Shaping a minibinder against ribonuclease VapC

The target is ribonuclease VapC from a Nitrososphaerota archaeon, possibly a single domain of the protein. Its binding site is a mostly helical surface that mixes nonpolar and charged side chains.

Target sequence: MKIFIDTSVLSDLKLPEVADEMVKRRLGADEFYLSAITHFQVLWGYSSAGLSAEKYERLLEVTEMGIAPVTRLDSEEAARMKPKRGDLLDALIAACVKRHDANIWTSDKDFLKFLPKARTRLV

Starting binder, 67 residues: GEEELRRETIAALKMIVERNGLNLEQAKGVLAFLATAMLPDDADPDEAVRKVASSPEAQEHFREVEQ

Computed backbone of the complex, before any changes:
């Protein structure tokens, strides 16, 4: 299965129980991804704070995190979800998760606007 | 501080290795993951991983895993 990580959960990877779950899932052949939108959100946070993203880039490498591109199909699906202006990026992320038949790990309940509970793990 | 972070990293590593039955290569990967994840945003990740990995506690644990 494919599992997408949201920005809210990236900071939790330092927690031993979260790290343990990630290892357990990888042993079960689950794959971890960020959408390209999530990747943008993280890099934007670092650049806005005047910080190097080197730690983040290293974290992606050592966790073998994939980055899933946003496609034309994702744009079309996100538009059909009719997101409000404050939810545009979440709708695009959700469309990407849906296209991959994946789950998302997030602490953001707003993803339930676009994805069923069965695909959403609230961390 | 730095010693507390190292201690926490190695404790978490031991827990994860034990719970999942990891081999040596997997244990080294998890150490790199944890050492990187526990760093402050402005720290050098490569130096930090090397420091934790070369510590006596980590090397002893790797020897135990290899058994």
């Amino acid at each position: 299965m494919k599992i997408f990580i949201d920005t809210s959960v990236l900071s939790d990877l330092k927690l031993p129980e979260v790290a343990d779950e990630m290892v357990k899932r990888r042993l079960g052949a689950d794959e971890f991804y960020l959408s390209a939108i999530t990747h943008f959100q993280v890099l934007w946070g670092y650049s806005s704070a005047g910080l190097s993203a080197e730690k983040y880039e290293r974290l992606l490498e050592v966790t073998e995190m994939g980055i899933a591109p946003v496609t034309r199909l994702d744009s079309e699906e996100a538009a059909r979800m009719k997101p409000k202006r404050g939810d545009l990026l979440d709708a695009l992320i959700a469309a990407c998760v849906k296209r991959h038949d994946a789950n998302i790990w997030t602490s953001d309940k707003d993803f339930l606007k676009f994805l069923p509970k069965a695909r959403t793990r609230l961390v | 501080g730095e010693e507390e972070l190292r201690r926490e990293t190695i404790a978490a590593l031991k827990m994860i290795v034990e719970r999942n039955g990891l081999n040596l290569e997997q244990a080294k990967g998890v150490l790199a993951f944890l050492a990187t994840a526990m760093l402050p945003d402005d720290a050098d990740p490569d130096e930090a991983v090397r420091k934790v990995a070369s510590s006596p506690e980590a090397q002893e644990h790797f020897r135990e895993v290899e058994q």

All structures and changes in binding here are computed, and none is measured. Each mutant makes substitutions in the baseline, the best binder so far.

What do R19I and L22K do? Binder Arg19 forms salt bridges with target Glu17 and Asp20, while binder Leu22 rests on target Val23 and Leu27. Predicted affinity falls sharply, and no reliable binding mode emerges. Losing the salt bridges and putting charge on a nonpolar patch may both contribute.

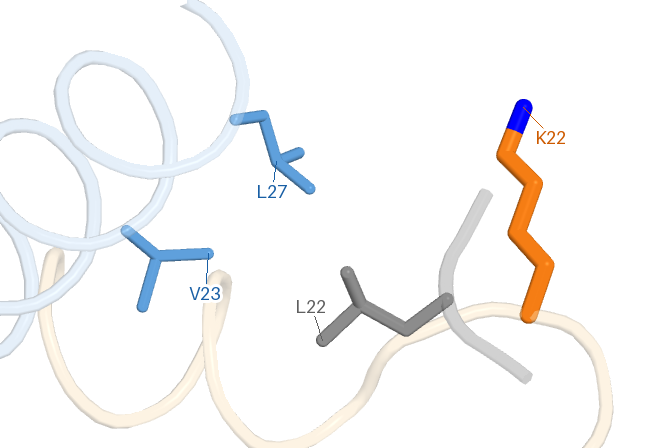
L22K overlaid on the earlier pose near target Val23 and Leu27, with the old side chain gray, the new one orange and target residues blue. Dashes in these pictures mark polar contacts in a single prediction; the text goes by what most predictions agree on, which may be fewer bonds.

How about R19K with Q26K? The first keeps a positive charge facing target Glu17 and Asp20, and the second replaces a glutamine that grazes target Leu27. Computed binding goes far down. The binder's placement becomes uncertain, so contacts offer no explanation.

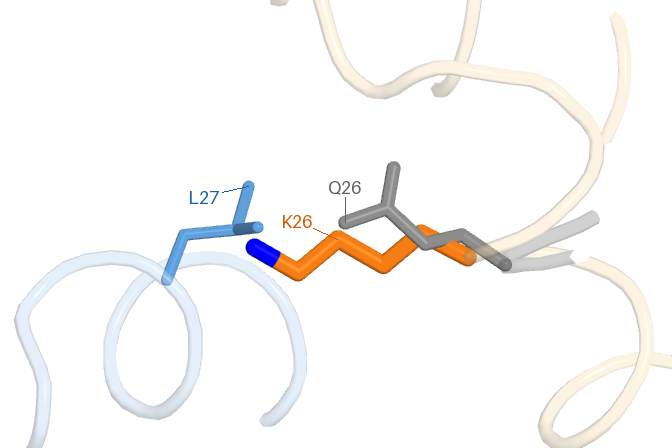
Q26K overlaid on the earlier pose beside target Leu27.

What follows from M38R and H61F? Met38, in the binder's second helix, lies against target Lys14, while binder His61 has no steady target contact. This mutant outperforms the baseline in silico, and both substitutions carry forward. Arg38 keeps the packing and adds a hydrogen bond to the backbone of target Lys14. That may explain the gain, though Phe61, still without steady contact, could act indirectly.

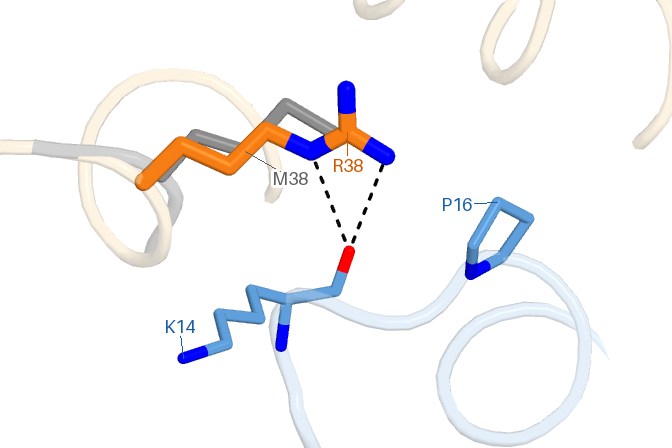
M38R with target Lys14 and Pro16.

How do L34H and A37P fare? Binder Leu34 brushes target Leu13 and Ala19, and binder Ala37 sits against target Leu13 and Lys14. The mutant is predicted to bind much worse, with no dependable pose. Proline may distort the second helix, though the histidine could also matter.

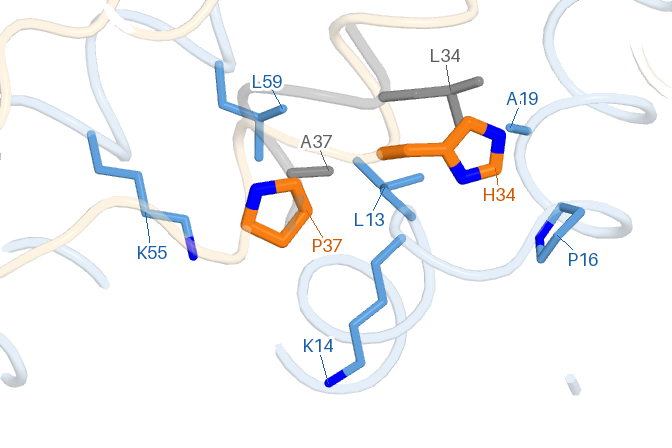
A37P and L34H on the earlier pose, near target Leu13, Lys14 and Ala19.

What if F33N accompanies D41S? Binder Phe33 contacts target Leu13, Ala19, Met22 and Thr63. Asp41, in a binder loop, hydrogen-bonds to target Tyr46 and pairs with target Lys55. Predicted affinity falls steeply, leaving the complex ill defined. The smaller replacements probably sacrifice both nonpolar packing and a salt bridge.

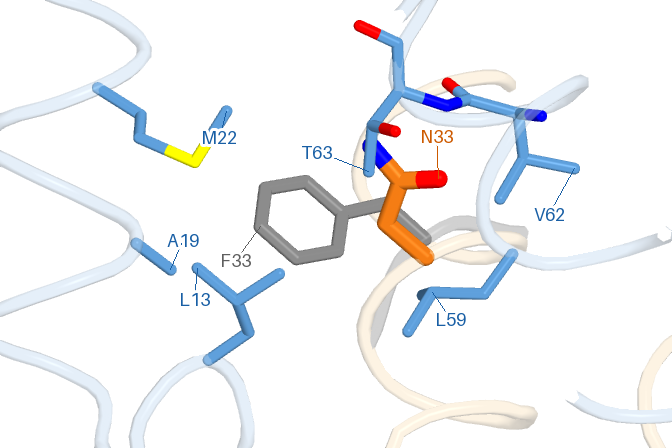
F33N on the earlier pose, among target Leu13, Ala19, Met22 and Thr63.

And A32F with D41I? Binder Ala32 touches target Val62, while binder Asp41 holds target Tyr46 and Lys55. The pair is predicted to diminish binding greatly, and no clear arrangement appears. Phenylalanine may crowd the interface, and isoleucine cannot make aspartate's polar bonds.

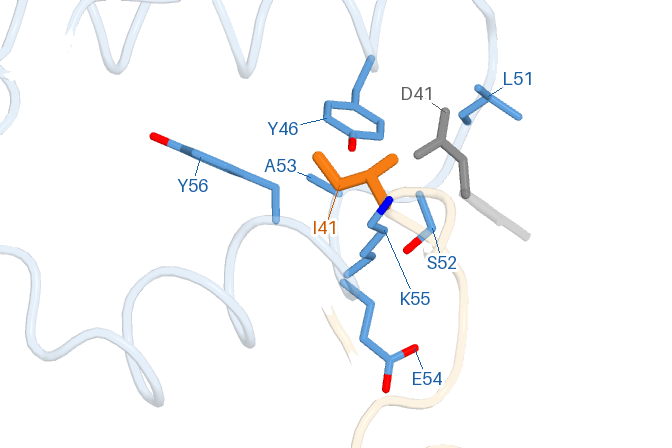
D41I on the earlier pose, near target Tyr46, Leu51 and Lys55.

What comes of A12W and R38W? Binder Ala12 meets target Pro16, and binder Arg38 bonds to the backbone of target Lys14. The mutant underperforms badly in silico and cannot be placed reliably. One or both indole rings may be too bulky here.

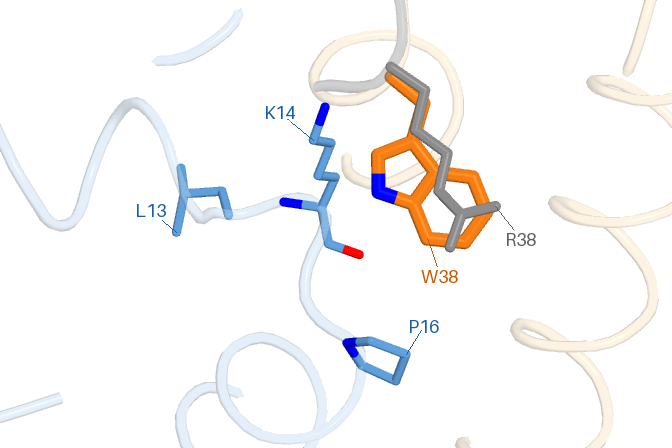
R38W with target Leu13, Lys14 and Pro16.

Where do T36I and L39A lead? Binder Thr36 lies on target Arg58 and Leu59, while binder Leu39 touches target Lys55 and hydrogen-bonds to it through the backbone. Computed binding goes up, making this the baseline. Ile36 now also reaches target Lys55 and Val62, and Ala39 keeps the backbone bond while giving up its packing. Isoleucine probably fills this largely nonpolar stretch better, although the two substitutions are not tested separately.

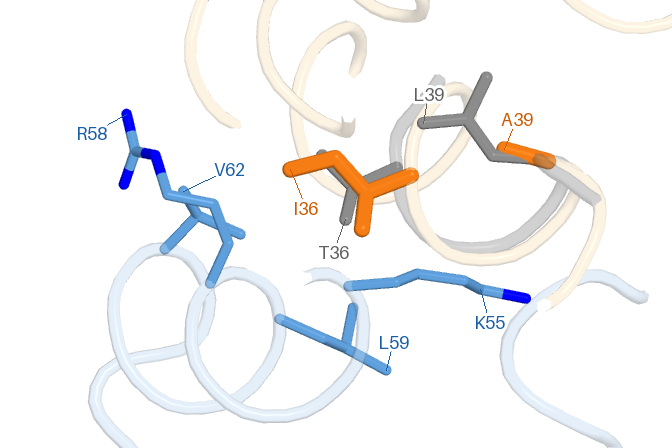
T36I and L39A with target Lys55, Arg58, Leu59 and Val62.

What about L22Y and D46E? Binder Leu22 covers target Val23 and Leu27, and binder Asp46 pairs with target Arg58. Predicted affinity holds about level, and the baseline stays. Tyr22 covers the same patch and Glu46 keeps the salt bridge, which suggests that both positions accept a larger side chain of similar chemistry.

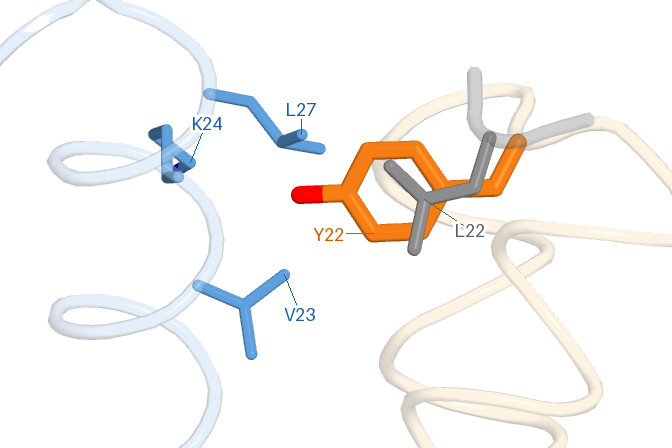
L22Y with target Val23, Lys24 and Leu27.

How does the binder respond to I16M and I36F? Its Ile16 contacts target Ala19, Asp20 and Val23, and its Ile36 nestles among target Lys55, Arg58, Leu59 and Val62. It is predicted to bind far worse, without a trustworthy pose. Both replacements are nonpolar, so shape is the likelier problem.

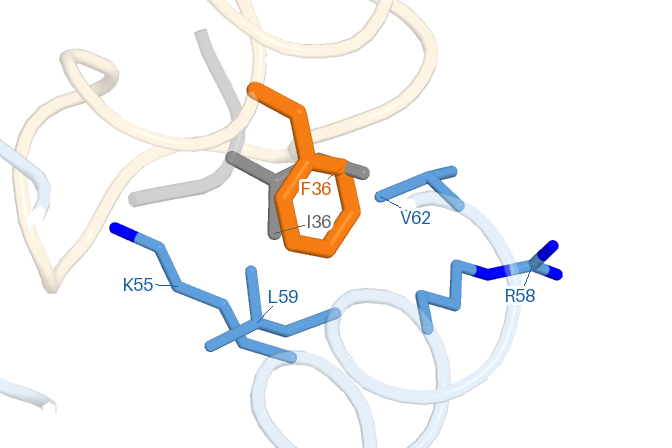
I36F on the earlier pose, among target Lys55, Arg58, Leu59 and Val62.

What happens with F33M and R38M? Binder Phe33 now touches target Ala19, Val62 and Thr63, and binder Arg38 bonds to target Lys14. Computed binding is about unchanged, and neither substitution is kept. Met33 still meets target Ala19 and Thr63, and Met38 rests on target Lys14 without the hydrogen bond. Binder Asp41 also loses its bond to target Tyr46, so contacts alone do not explain the tie.

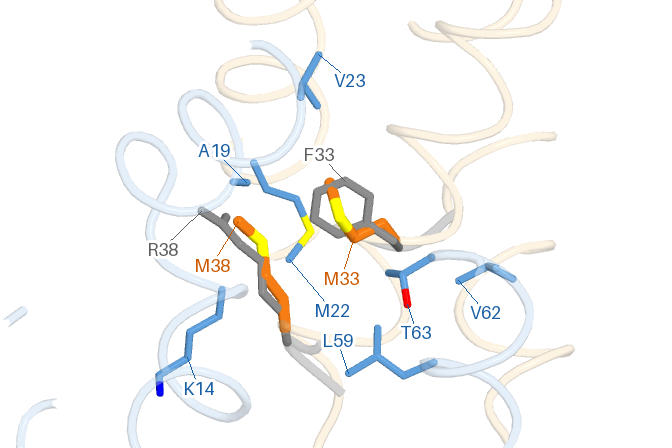
F33M and R38M with target Lys14, Ala19 and Thr63.

Do R19K and N20Q shift the prediction? Binder Arg19 and Asn20 both engage target Asp20, and the asparagine also touches target Val23 and Leu27. The mutant roughly matches the baseline in silico and is not adopted. Lys19 keeps the salt bridge, while Gln20 keeps the hydrogen bond and reaches target Lys24. Lysine's tolerance here suggests that Q26K drove the earlier loss with R19K.

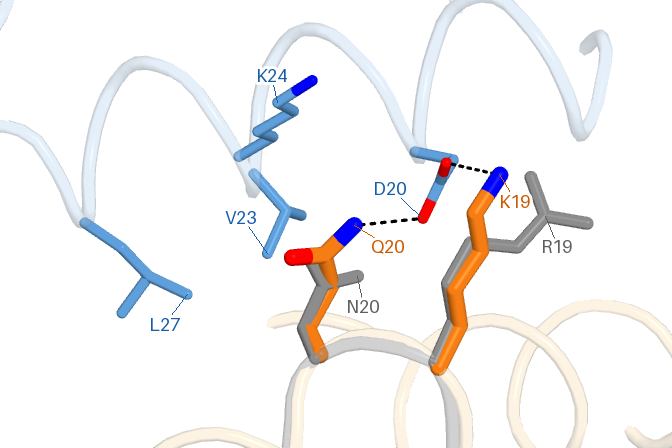
N20Q and R19K with target Asp20, Val23, Lys24 and Leu27.

What is the effect of L22E and R38T? Binder Leu22 leans on target Val23 and Leu27, and binder Arg38 bonds to target Lys14. Predicted affinity falls a long way. Glu22 only skims the patch, and Thr38 touches the lysine without the hydrogen bond. Since an earlier mutant tolerates losing that bond, charge on the nonpolar patch is the likelier cause.

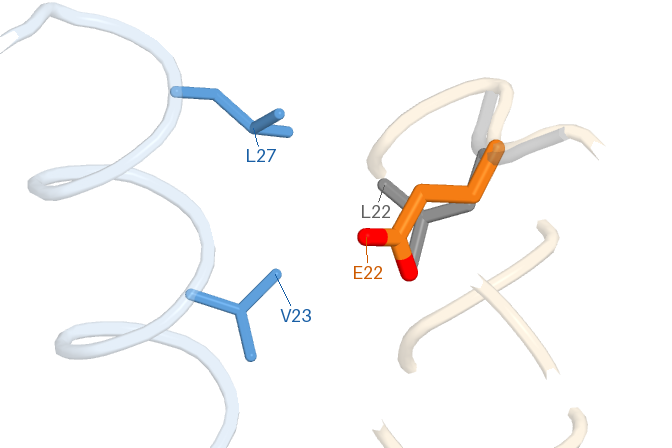
L22E with target Val23 and Leu27.

How do F33K and R38Y compare with the baseline? Binder Phe33 lies against target Ala19, Val62 and Thr63, and binder Arg38 against target Lys14. Together they are predicted to diminish binding severely. Tyr38 preserves the backbone hydrogen bond, but Lys33 loses target Ala19 and sits near target Arg26, where like charges probably repel.

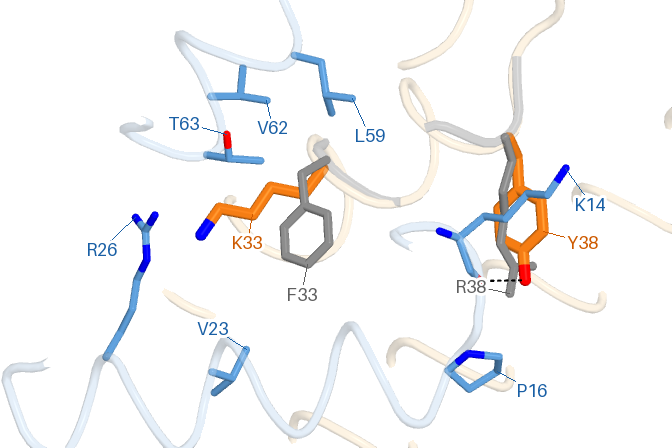
F33K and R38Y with target Lys14, Arg26, Val62 and Thr63.

What do I36K and D46N bring? Binder Ile36 contacts the target helix from Lys55 to Val62, and binder Asp46 pairs with target Arg58. Computed binding goes down sharply, and the pose is unresolved. Adding a positive charge and removing a negative one likely suits this basic stretch poorly.

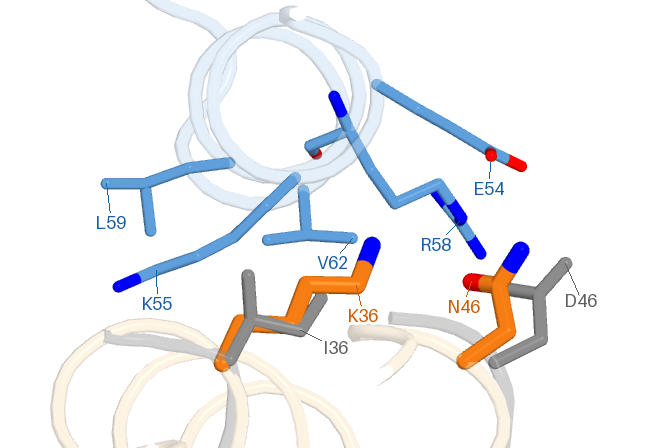
I36K and D46N on the earlier pose, near target Lys55, Arg58 and Leu59.

And I36Q with D41E? Binder Ile36 sits by target Leu59 and Val62, while binder Asp41 links target Tyr46 and Lys55. The mutant underperforms by a wide margin in silico, with no convincing docking. Glutamine may be too polar, or glutamate too long for the loop's bonding geometry.

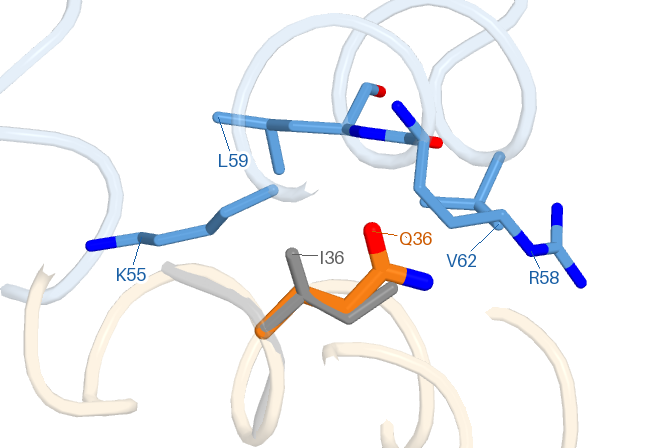
I36Q on the earlier pose, among target Lys55, Arg58, Leu59 and Val62.

What results from I36M and R38D? Binder Ile36 touches target Lys55, Arg58, Leu59 and Val62, and binder Arg38 bonds to target Lys14. This mutant is predicted to bind much worse. Met36 loses target Lys55, and Asp38 touches target Lys14 with neither a hydrogen bond nor a salt bridge. Either change could be responsible.

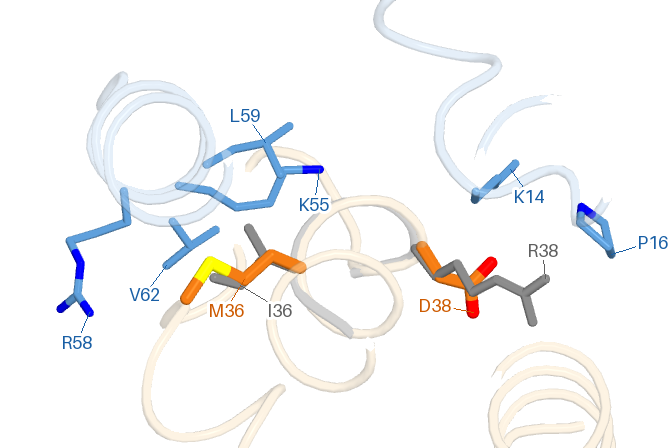
I36M and R38D with target Lys14, Lys55, Arg58, Leu59 and Val62.

How do N20R and F33M fare? Binder Asn20 hydrogen-bonds to target Asp20, and binder Phe33 meets target Ala19, Val62 and Thr63. Predicted affinity rises, and both substitutions are kept. Arg20 forms a salt bridge with target Asp20 and lies along target Val23, Lys24 and Leu27, while Met33 retains target Ala19 and Thr63. The salt bridge plausibly outweighs repulsion from target Lys24, though neither substitution is tested alone.

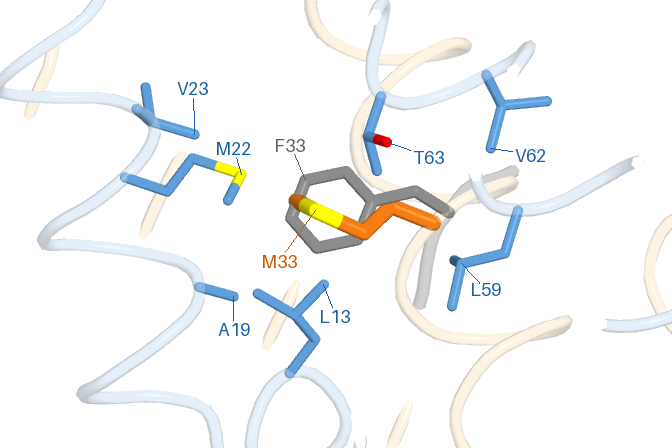
F33M with target Ala19, Met22, Val62 and Thr63.

This last mutant is the best design overall. It carries N20R, F33M, T36I, M38R, L39A and H61F, has a confidently modelled interface, and is predicted to bind far better than the start.

Final binder: GEEELRRETIAALKMIVERRGLNLEQAKGVLAMLAIARAPDDADPDEAVRKVASSPEAQEFFREVEQ

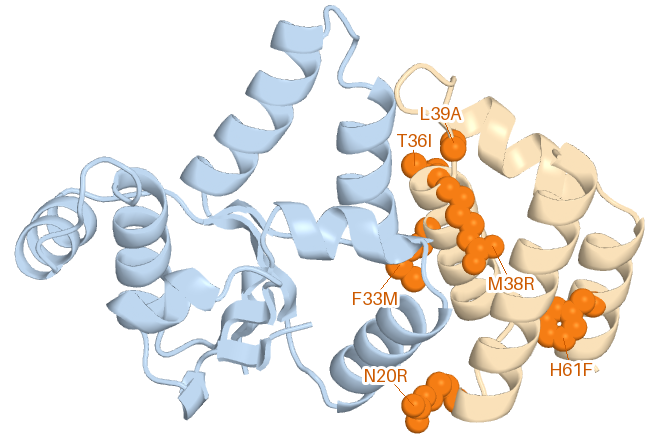
The final complex, with the target pale blue, the binder pale orange and side chains that differ from the start as orange spheres.

Because the substitutions come in pairs, preferences at single positions are inferences. The predictions favor a nonpolar center on the binder: Ile16 against target Ala19 and Val23, leucine or tyrosine at 22 over target Val23 and Leu27, methionine or phenylalanine at 33 by target Ala19 and Thr63, and isoleucine at 36 against target Leu59 and Val62.

Around that center, they favor positive side chains at binder positions 19 and 20 facing target Asp20, binder Arg38 at the backbone of target Lys14, binder Asp41 at target Tyr46 and Lys55, and an acidic residue at binder position 46 facing target Arg58. Alanine suffices at binder position 39. They disfavor binders with charge at 22, strongly polar residues at 33 or 36, large rings at 12, 32 or 36, lysine at 26 or proline at 37.